The target was a STAS domain-containing protein from Planctomycetales, possibly represented here by a single domain.

Target sequence: MADYKRFNVDVTEGVTVIRPVDKELSDLVLQDELHEELMRFLVDEKPQKLVINFGTVEYCTTGIINSLLSVKKRVIAADGRFKMCCLTQHVHDAFRALNLEGTVFEVFPTEADAFASFG

Starting minibinder: QLSERRFALFIKYFRENRVLAREFARFLLDYADDDDDDDGDDDGDILDLFLREYAPDNPELRAILRQ

Predicted complex (target, then binder):
């Protein structure tokens, strides 16, 4: 697996889990680097079952929403499925306010819940 | 810093305007389904794109976008 600066990757039984490492995704440089690495990962690995575990992320901005939409778009274009889990309180509140949960993104409380949803 | 402040203002505004929030989700789904992109095309801030399309005459939203 290639090395990434902005997230860790784990693959178990055909499910790819990406776990961003940064607590605050509000810095434009961090956002750009995360976006670039996510796009590179998707081109290289083409995961069919992808989960992003947002459990470390306590703050984010609209730039991250752009990145997540790009992830959704590319995974779906490759006939894959994309899910999120473990949203922290402030991020989860923002997703609800913007009507993103259950509408735009499938969101689960835990990785285990996200895994079960593939079956 | 300013990105965080602007984002917080939008969150408050969307909480008070649930029709807008519903339209935003619809817009994002349409945006994600548009597969005609060449990959090098970064369209800018998705919230800004939505607000230009949905609420071009709203001075409050335009002021927030300038933050």
């Amino acid at each position: 697996m290639a090395d990434y600066k902005r997230f860790n990757v784990d693959v178990t039984e055909g499910v790819t889990v990406i776990r961003p490492v940064d607590k605050e995704l509000s810095d434009l440089v961090l956002q750009d680097e995360l976006h670039e690495e996510l796009m590179r990962f998707l081109v290289d690995e083409k995961p069919q079952k992808l989960v992003i575990n947002f459990g470390t992320v306590e703050y984010c901005t609209t730039g991250i929403i752009n990145s997540l939409l790009s992830v959704k778009k590319r995974v779906i274009a490759a006939d894959g499925r994309f899910k999120m889990c473990c949203l922290t309180q402030h991020v989860h509140d923002a997703f609800r306010a913007l009507n993103l949960e259950g509408t735009v993104f499938e969101v689960f409380p835990t990785e285990a819940d996200a895994f079960a949803s593939f079956g | 810093q300013l990105s965080e402040r602007r984002f917080a203002l939008f969150i408050k505004y969307f909480r008070e305007n649930r029709v807008l929030a519903r339209e935003f989700a619809r817009f994002l789904l349409d945006y994600a389904d548009d597969d005609d992109d060449d990959d090098g095309d970064d369209d800018g801030d998705i919230l800004d794109l939505f607000l230009r399309e949905y609420a071009p005459d709203n001075p409050e939203l335009r002021a927030i976008l300038r933050q």

All structures and binding outcomes below were predicted by computation, and none was measured.

## Mutant 1: E4S, I11F

The call for E4S with I11F was that predicted binding went far down. In binder helix 1, E4 had hydrogen-bonded to target S26, and I11 had rested against target A94, A97 and L98. The mutant could not be placed reliably, so a lost bond and crowding by the larger ring both remained possible causes. The starting design stayed as the template.

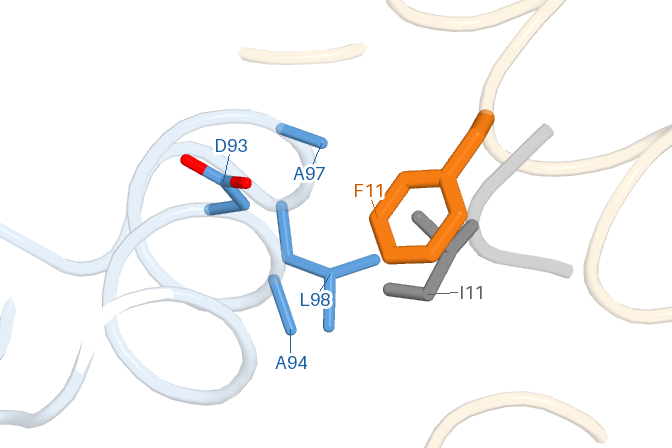
I11F with target D93, A94, A97 and L98, showing the old side chain in gray, the new one in orange and target residues in blue. In every panel, a dashed line is a polar contact in that particular model; the text follows the consensus of the predictions, so the two can differ.

## Mutant 2: F14W, G44N

Mutant F14W/G44N was annotated as strongly affinity-lowering in the prediction and was dropped. Binder F14, in helix 1, had lain against target L98, while loop residue G44 had grazed target N66. No dependable complex emerged. Tryptophan may have been too large, or the loop may have needed glycine's flexibility.

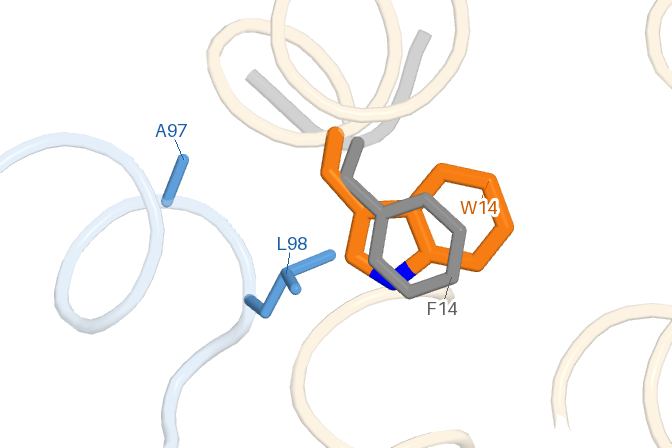
F14W beside target A97 and L98.

## Mutant 3: A25S, G40L

Predicted affinity after A25S and G40L stood above that of the template. In binder helix 2, S25 kept alanine's contact with target N99 and added a hydrogen bond to it, a natural pairing of hydroxyl and amide. In the loop, L40 brushed target S70, where glycine had made no lasting contact. Either edit could have helped, and both entered the template.

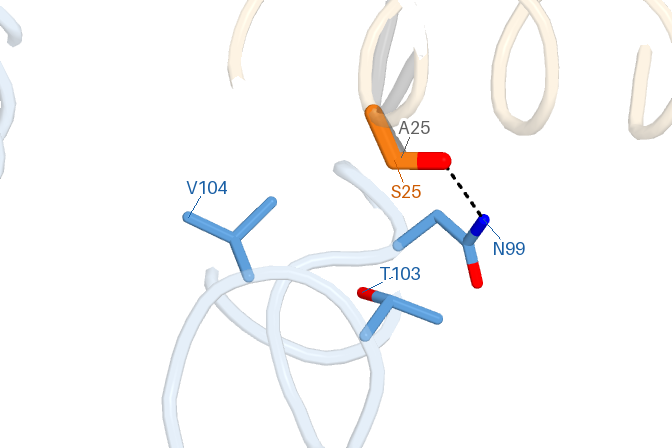
A25S with target N99, T103 and V104.

## Mutant 4: R18H, F24E

The R18H/F24E mutant lost a great deal of predicted affinity and was discarded. In binder helix 2, R18 had hydrogen-bonded to the backbone of target R96 and A97, and F24 had covered target L98 and L100. The new binding arrangement was uncertain. Histidine probably lacked arginine's reach, and a charged glutamate would be poorly suited to a leucine surface.

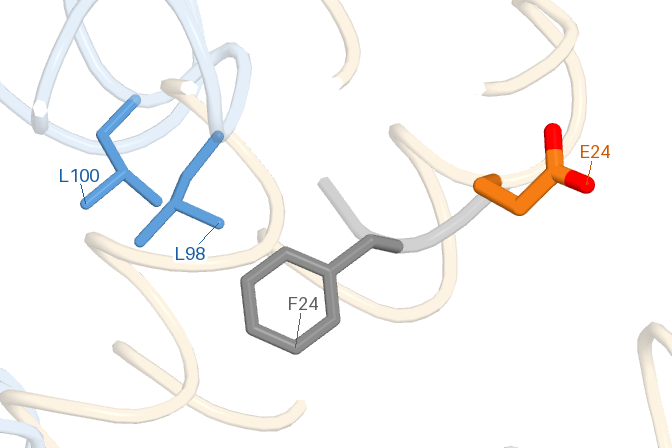
F24E laid onto the earlier design's pose, with target L98 and L100.

## Mutant 5: E4L, L40R

What E4L and L40R did, basically, was leave modelled binding about as it was. In binder helix 1, L4 extended glutamate's contact with target T61 to target E24 and S26, while loop residue R40 found no steady partner. Binder Y31 and I46 lost contact with target L69, perhaps offsetting the additions. The template was unchanged.

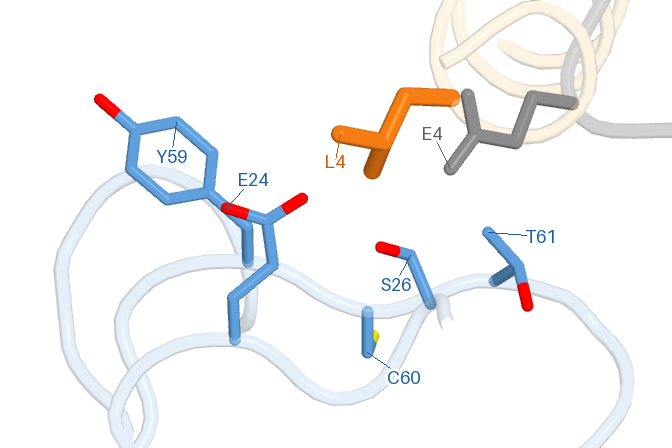
E4L among target E24, S26, Y59, C60 and T61.

## Mutant 6: F7S, L47T

For F7S with L47T, the computed call was that binding went down. Binder F7, in helix 1, had spanned target T61, T62, I65 and L98, whereas serine met target Y59 in a shifted pose. In helix 3, T47 only skimmed target T62, on which leucine had rested. Binder R18 also lost its bond to the target R96 backbone. The smaller, polar side chains may have let the binder slide, and neither was kept.

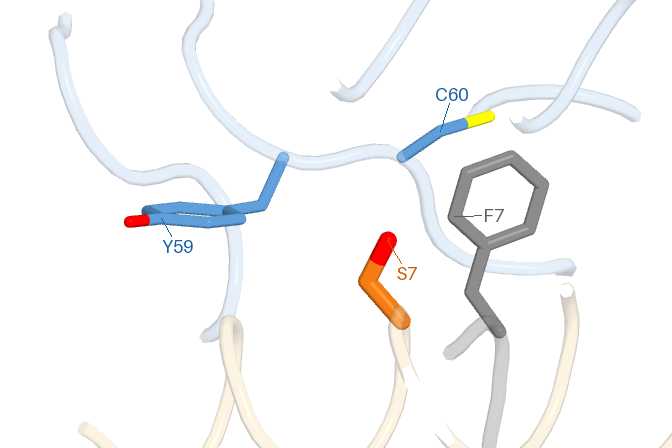
F7S near target Y59 and C60, with the old binder laid onto the new pose.

## Mutant 7: L2I, R18Y

Mutant L2I/R18Y was predicted to be affinity-lowering and was set aside. I2 gave binder helix 1 a new contact with target T62, but Y18 made no stable contact in place of arginine's bonds to target R96 and A97. That loss seemed the likelier cause, since arginine's long, flexible side chain is well suited to donating hydrogen bonds to backbone carbonyls.

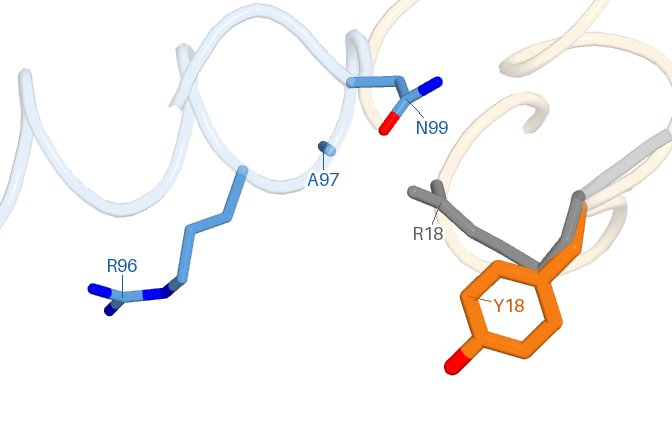
R18Y with target R96, A97 and N99.

## Mutant 8: F7I, R18H

After F7I and R18H, computed affinity stood far below that of the template, which was retained. Of the phenylalanine's partners, binder I7 kept only target T62, and binder H18 did not hold the backbone of target R96 and A97. Weakening the nonpolar contacts and the polar anchor together may explain the size of the drop.

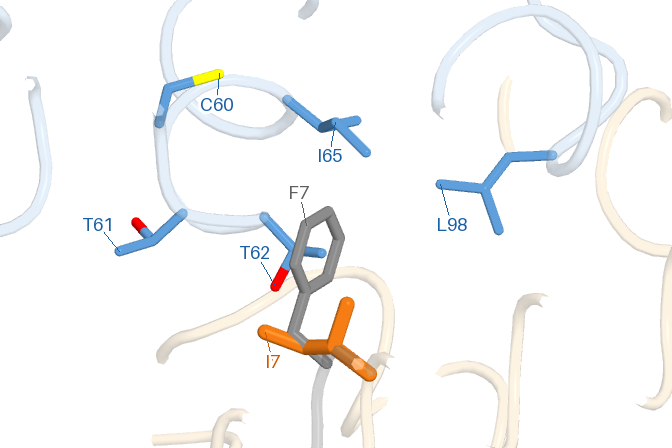
F7I with target C60, T61, T62, I65 and L98.

## Mutant 9: F14Y, L28Y

The F14Y/L28Y mutant lost much of its expected affinity and was not carried forward. Binder F14 had touched target L98, and L28, in helix 2, had sat against target L69 and V104. With no trustworthy model of the complex, the cause could only be inferred: these nonpolar spots may not have accommodated tyrosine's hydroxyl or its added bulk.

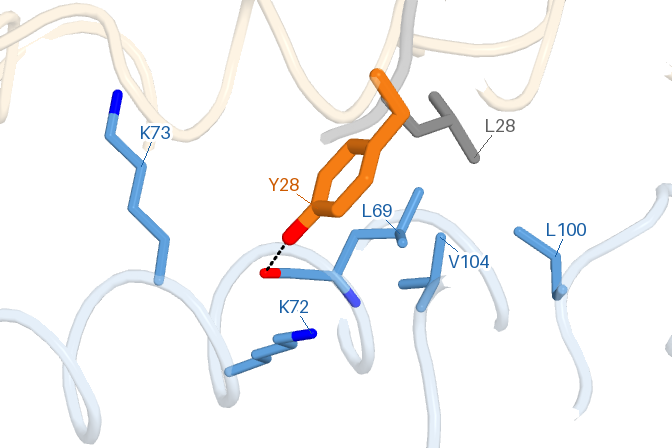
L28Y with target L69, K72, K73, L100 and V104.

## Mutant 10: S3A, D45S

In effect, S3A and D45S left predicted binding where it was. In binder helix 1, A3 picked up a contact with target T61. In the loop, S45 hydrogen-bonded to target T62, which aspartate had only grazed. The added contacts brought no clear benefit, and the template stayed.

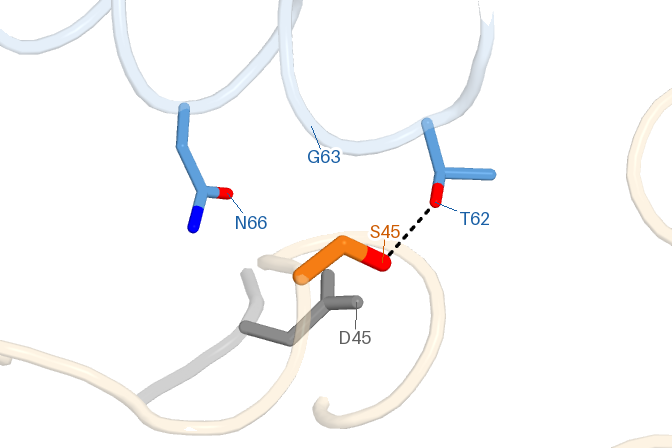
D45S beside target T62, G63 and N66.

## Mutant 11: L28Q, I46F

The call on L28Q with I46F was that modelled binding fell sharply. Binder L28 had contacted target L69 and V104, while I46, in helix 3, had leaned on target N66 and L69 and bonded to N66 through its backbone. The mutant had no credible placement and was dropped. A polar amide and a bulky ring could each have spoiled the fit around target L69.

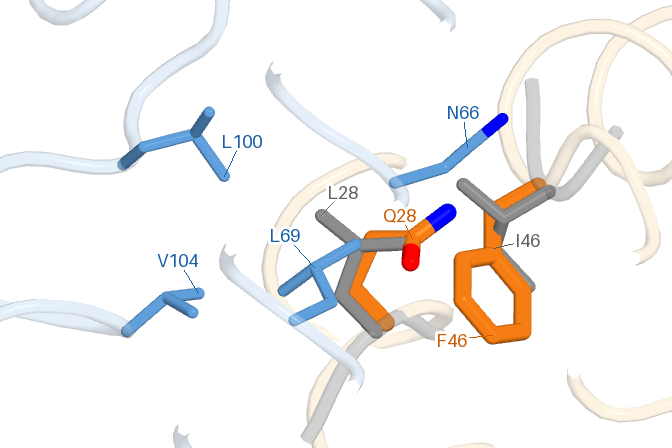
I46F and L28Q with target N66, L69, L100 and V104.

## Mutant 12: E4T, F14Y

Mutant E4T/F14Y was annotated as strongly lowering predicted affinity and was rejected. Binder T4 only brushed target S26 and T61, where glutamate had rested on T61, and binder Y14 still touched target L98. These modest changes did not explain so large a drop. An unpaired hydroxyl beside a leucine was one possibility, though F14Y was not tested alone.

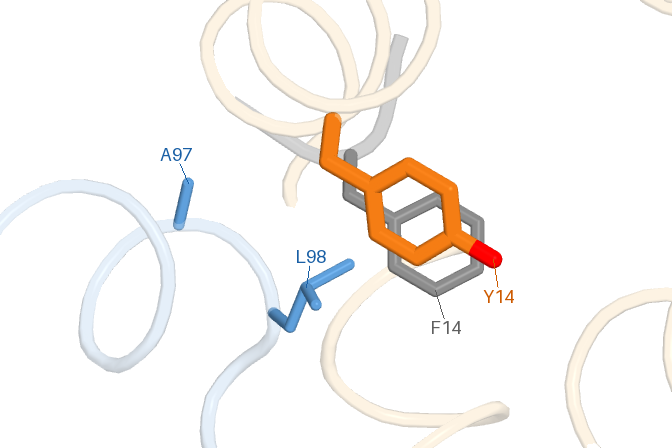
F14Y beside target A97 and L98.

## Mutant 13: L28V, A32E

Expected affinity after L28V and A32E stood roughly level with that of the template. In binder helix 2, V28 still reached target L69 and V104, suggesting that a smaller aliphatic group could serve. E32 added a salt bridge to alanine's contact with target K72, while binder Y31 lost target L69. Salt bridges often yield little once the cost of shedding water is paid. Neither edit was adopted.

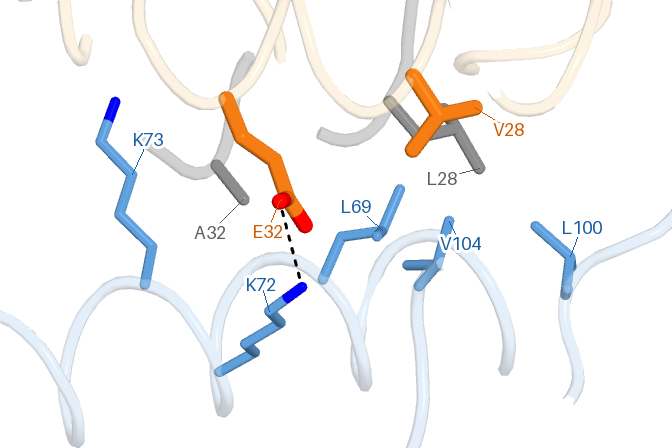
L28V and A32E with target L69, K72, K73, L100 and V104.

## Mutant 14: R22L, D37W

The R22L/D37W mutant kept about the same predicted affinity. Position 22, in binder helix 2, only skimmed target N99 with either side chain. In the loop, W37 exchanged a backbone hydrogen bond to target K73 for a glancing touch. Both positions appeared peripheral, and the template was left alone.

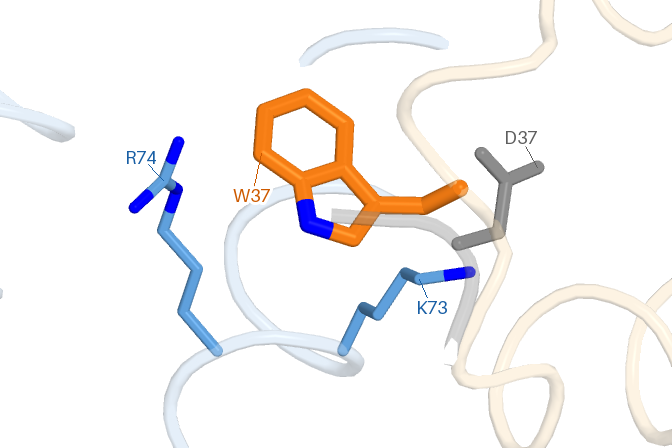
D37W near target K73 and R74.

## Mutant 15: L29E, L40W

What L29E and L40W did was reduce computed binding, so neither was kept. Binder L29, in helix 2, had rested on target V104, but glutamate made only faint contact there. Loop residue W40 spread over target M39, S70 and R74. Its broader footprint either failed to repay the lost nonpolar contact or carried a cost of its own.

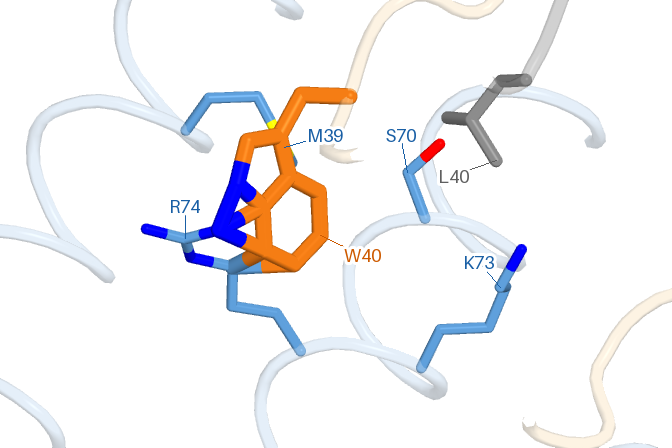
L40W with target M39, S70, K73 and R74, the old binder laid onto the new pose.

## Mutant 16: F7V, I11M

For F7V with I11M, predicted binding came out essentially flat, and the template stayed. In binder helix 1, V7 retained only target T62, while M11 preserved isoleucine's contacts with target A94, A97 and L98. Binder I46 reached target I65 and binder D45 bonded to target T62, possibly compensating. The ring at position 7 thus seemed dispensable, at least alongside M11.

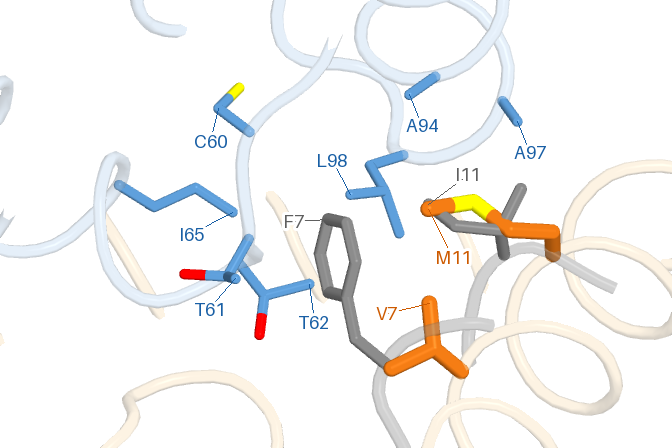
I11M and F7V with target C60, T61, T62, I65, A94, A97 and L98.

## Mutant 17: D34S, Y54Q

Mutant D34S/Y54Q was annotated as affinity-enhancing in the prediction. In the binder loop, D34 had bonded to target K73 through the backbone, and S34 also hydrogen-bonded to that lysine. Binder L40 gained contact with target N66. Position 54, in helix 3, had no lasting target contact before or after. Removing a charge from the aspartate-rich loop may have helped it settle, though an indirect effect of Y54Q was not excluded. Both edits joined the template.

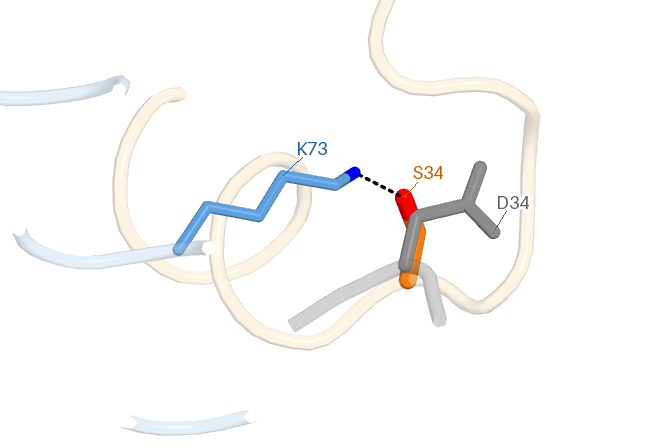
D34S beside target K73.

## Mutant 18: F14L, A32L

Modelled affinity after F14L and A32L stood above that of the template. Binder L14 kept the contact with target L98. Binder L32 reached target L69, K72 and K73, where alanine had met only K72, plausibly because leucine can lie along the hydrocarbon stems of lysines. In helix 1, F10 gained target L98 and I11 lost target A94 and A97. The edits' contributions could not be separated, and the pair became the new template.

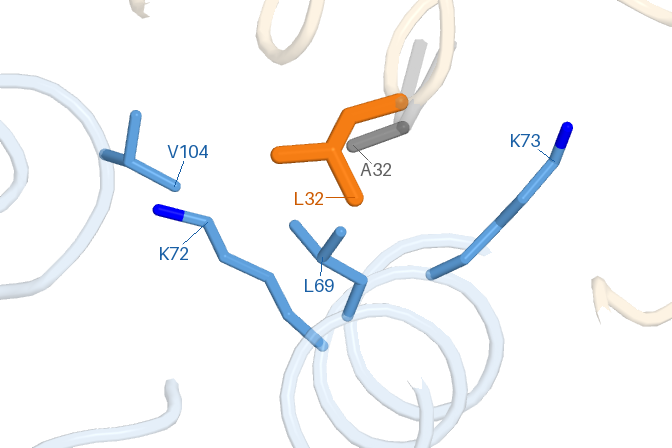
A32L with target L69, K72, K73 and V104.

## Mutant 19: A21N, I46Y

The A21N/I46Y mutant lost predicted affinity and was not adopted. In binder helix 2, N21 bonded to the backbone of target A97 and touched N99, both of which alanine had only grazed. Binder Y46 kept isoleucine's contacts with target N66 and L69. However, binder R18 lost its bonds to target R96 and A97, suggesting that asparagine had displaced a more useful partner. The tyrosine's bulk may also have contributed.

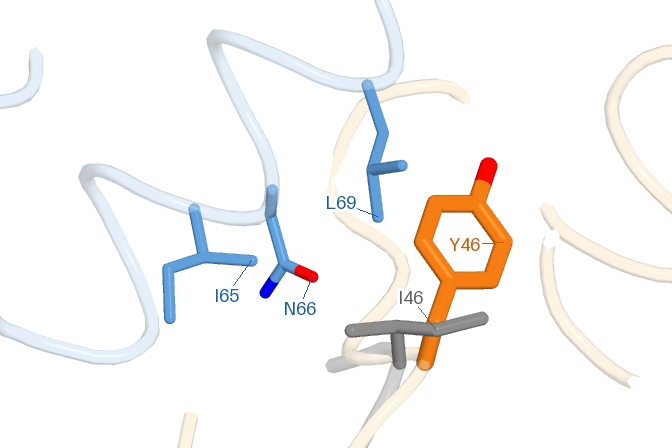
I46Y with target I65, N66 and L69.

## The resulting design

The best design was mutant 18, carrying F14L, A25S, A32L, D34S, G40L and Y54Q. It was predicted to bind far better than the starting design, with a confidently modelled interface.

Final sequence: QLSERRFALFIKYLRENRVLAREFSRFLLDYLDSDDDDDLDDDGDILDLFLREQAPDNPELRAILRQ

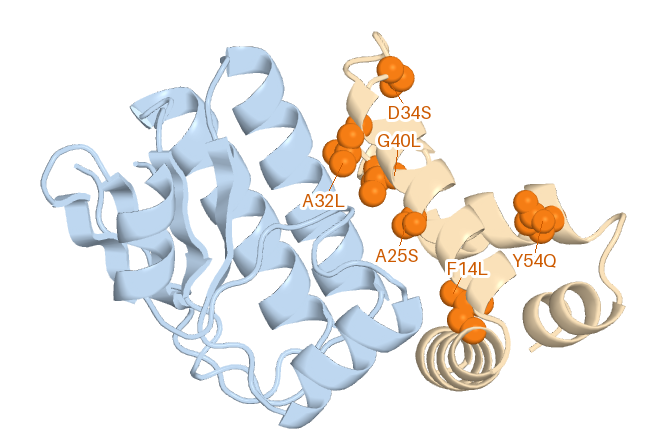
The whole final complex, with the target pale blue, the binder pale orange and side chains that differ from the start as orange spheres.

## What the predictions favored

Because edits came in pairs, these preferences are inferences. The predictions favored nonpolar cover for two target patches. Target L98 was surrounded by binder F7, F10, I11, L14 and F24, while target L69 and V104 were covered by binder L28, L29, L32, L40 and I46. Leucine suited binder positions 14 and 32, and valine was tolerated at 28 and, alongside M11, at 7.

Among polar contacts, they favored arginine at binder position 18, bonded to the backbone of target R96 and A97. Every mutant that replaced it or broke those bonds fared worse. Serines at binder positions 25 and 34, bonded to target N99 and K73 respectively, accompanied gains.

The predictions disfavored larger aromatic residues at binder positions 11, 14, 28 and 46, and polar or charged replacements at 7, 24, 28 and 29. New contacts at the edge of the interface did not make up for losing the nonpolar cover or the arginine anchor.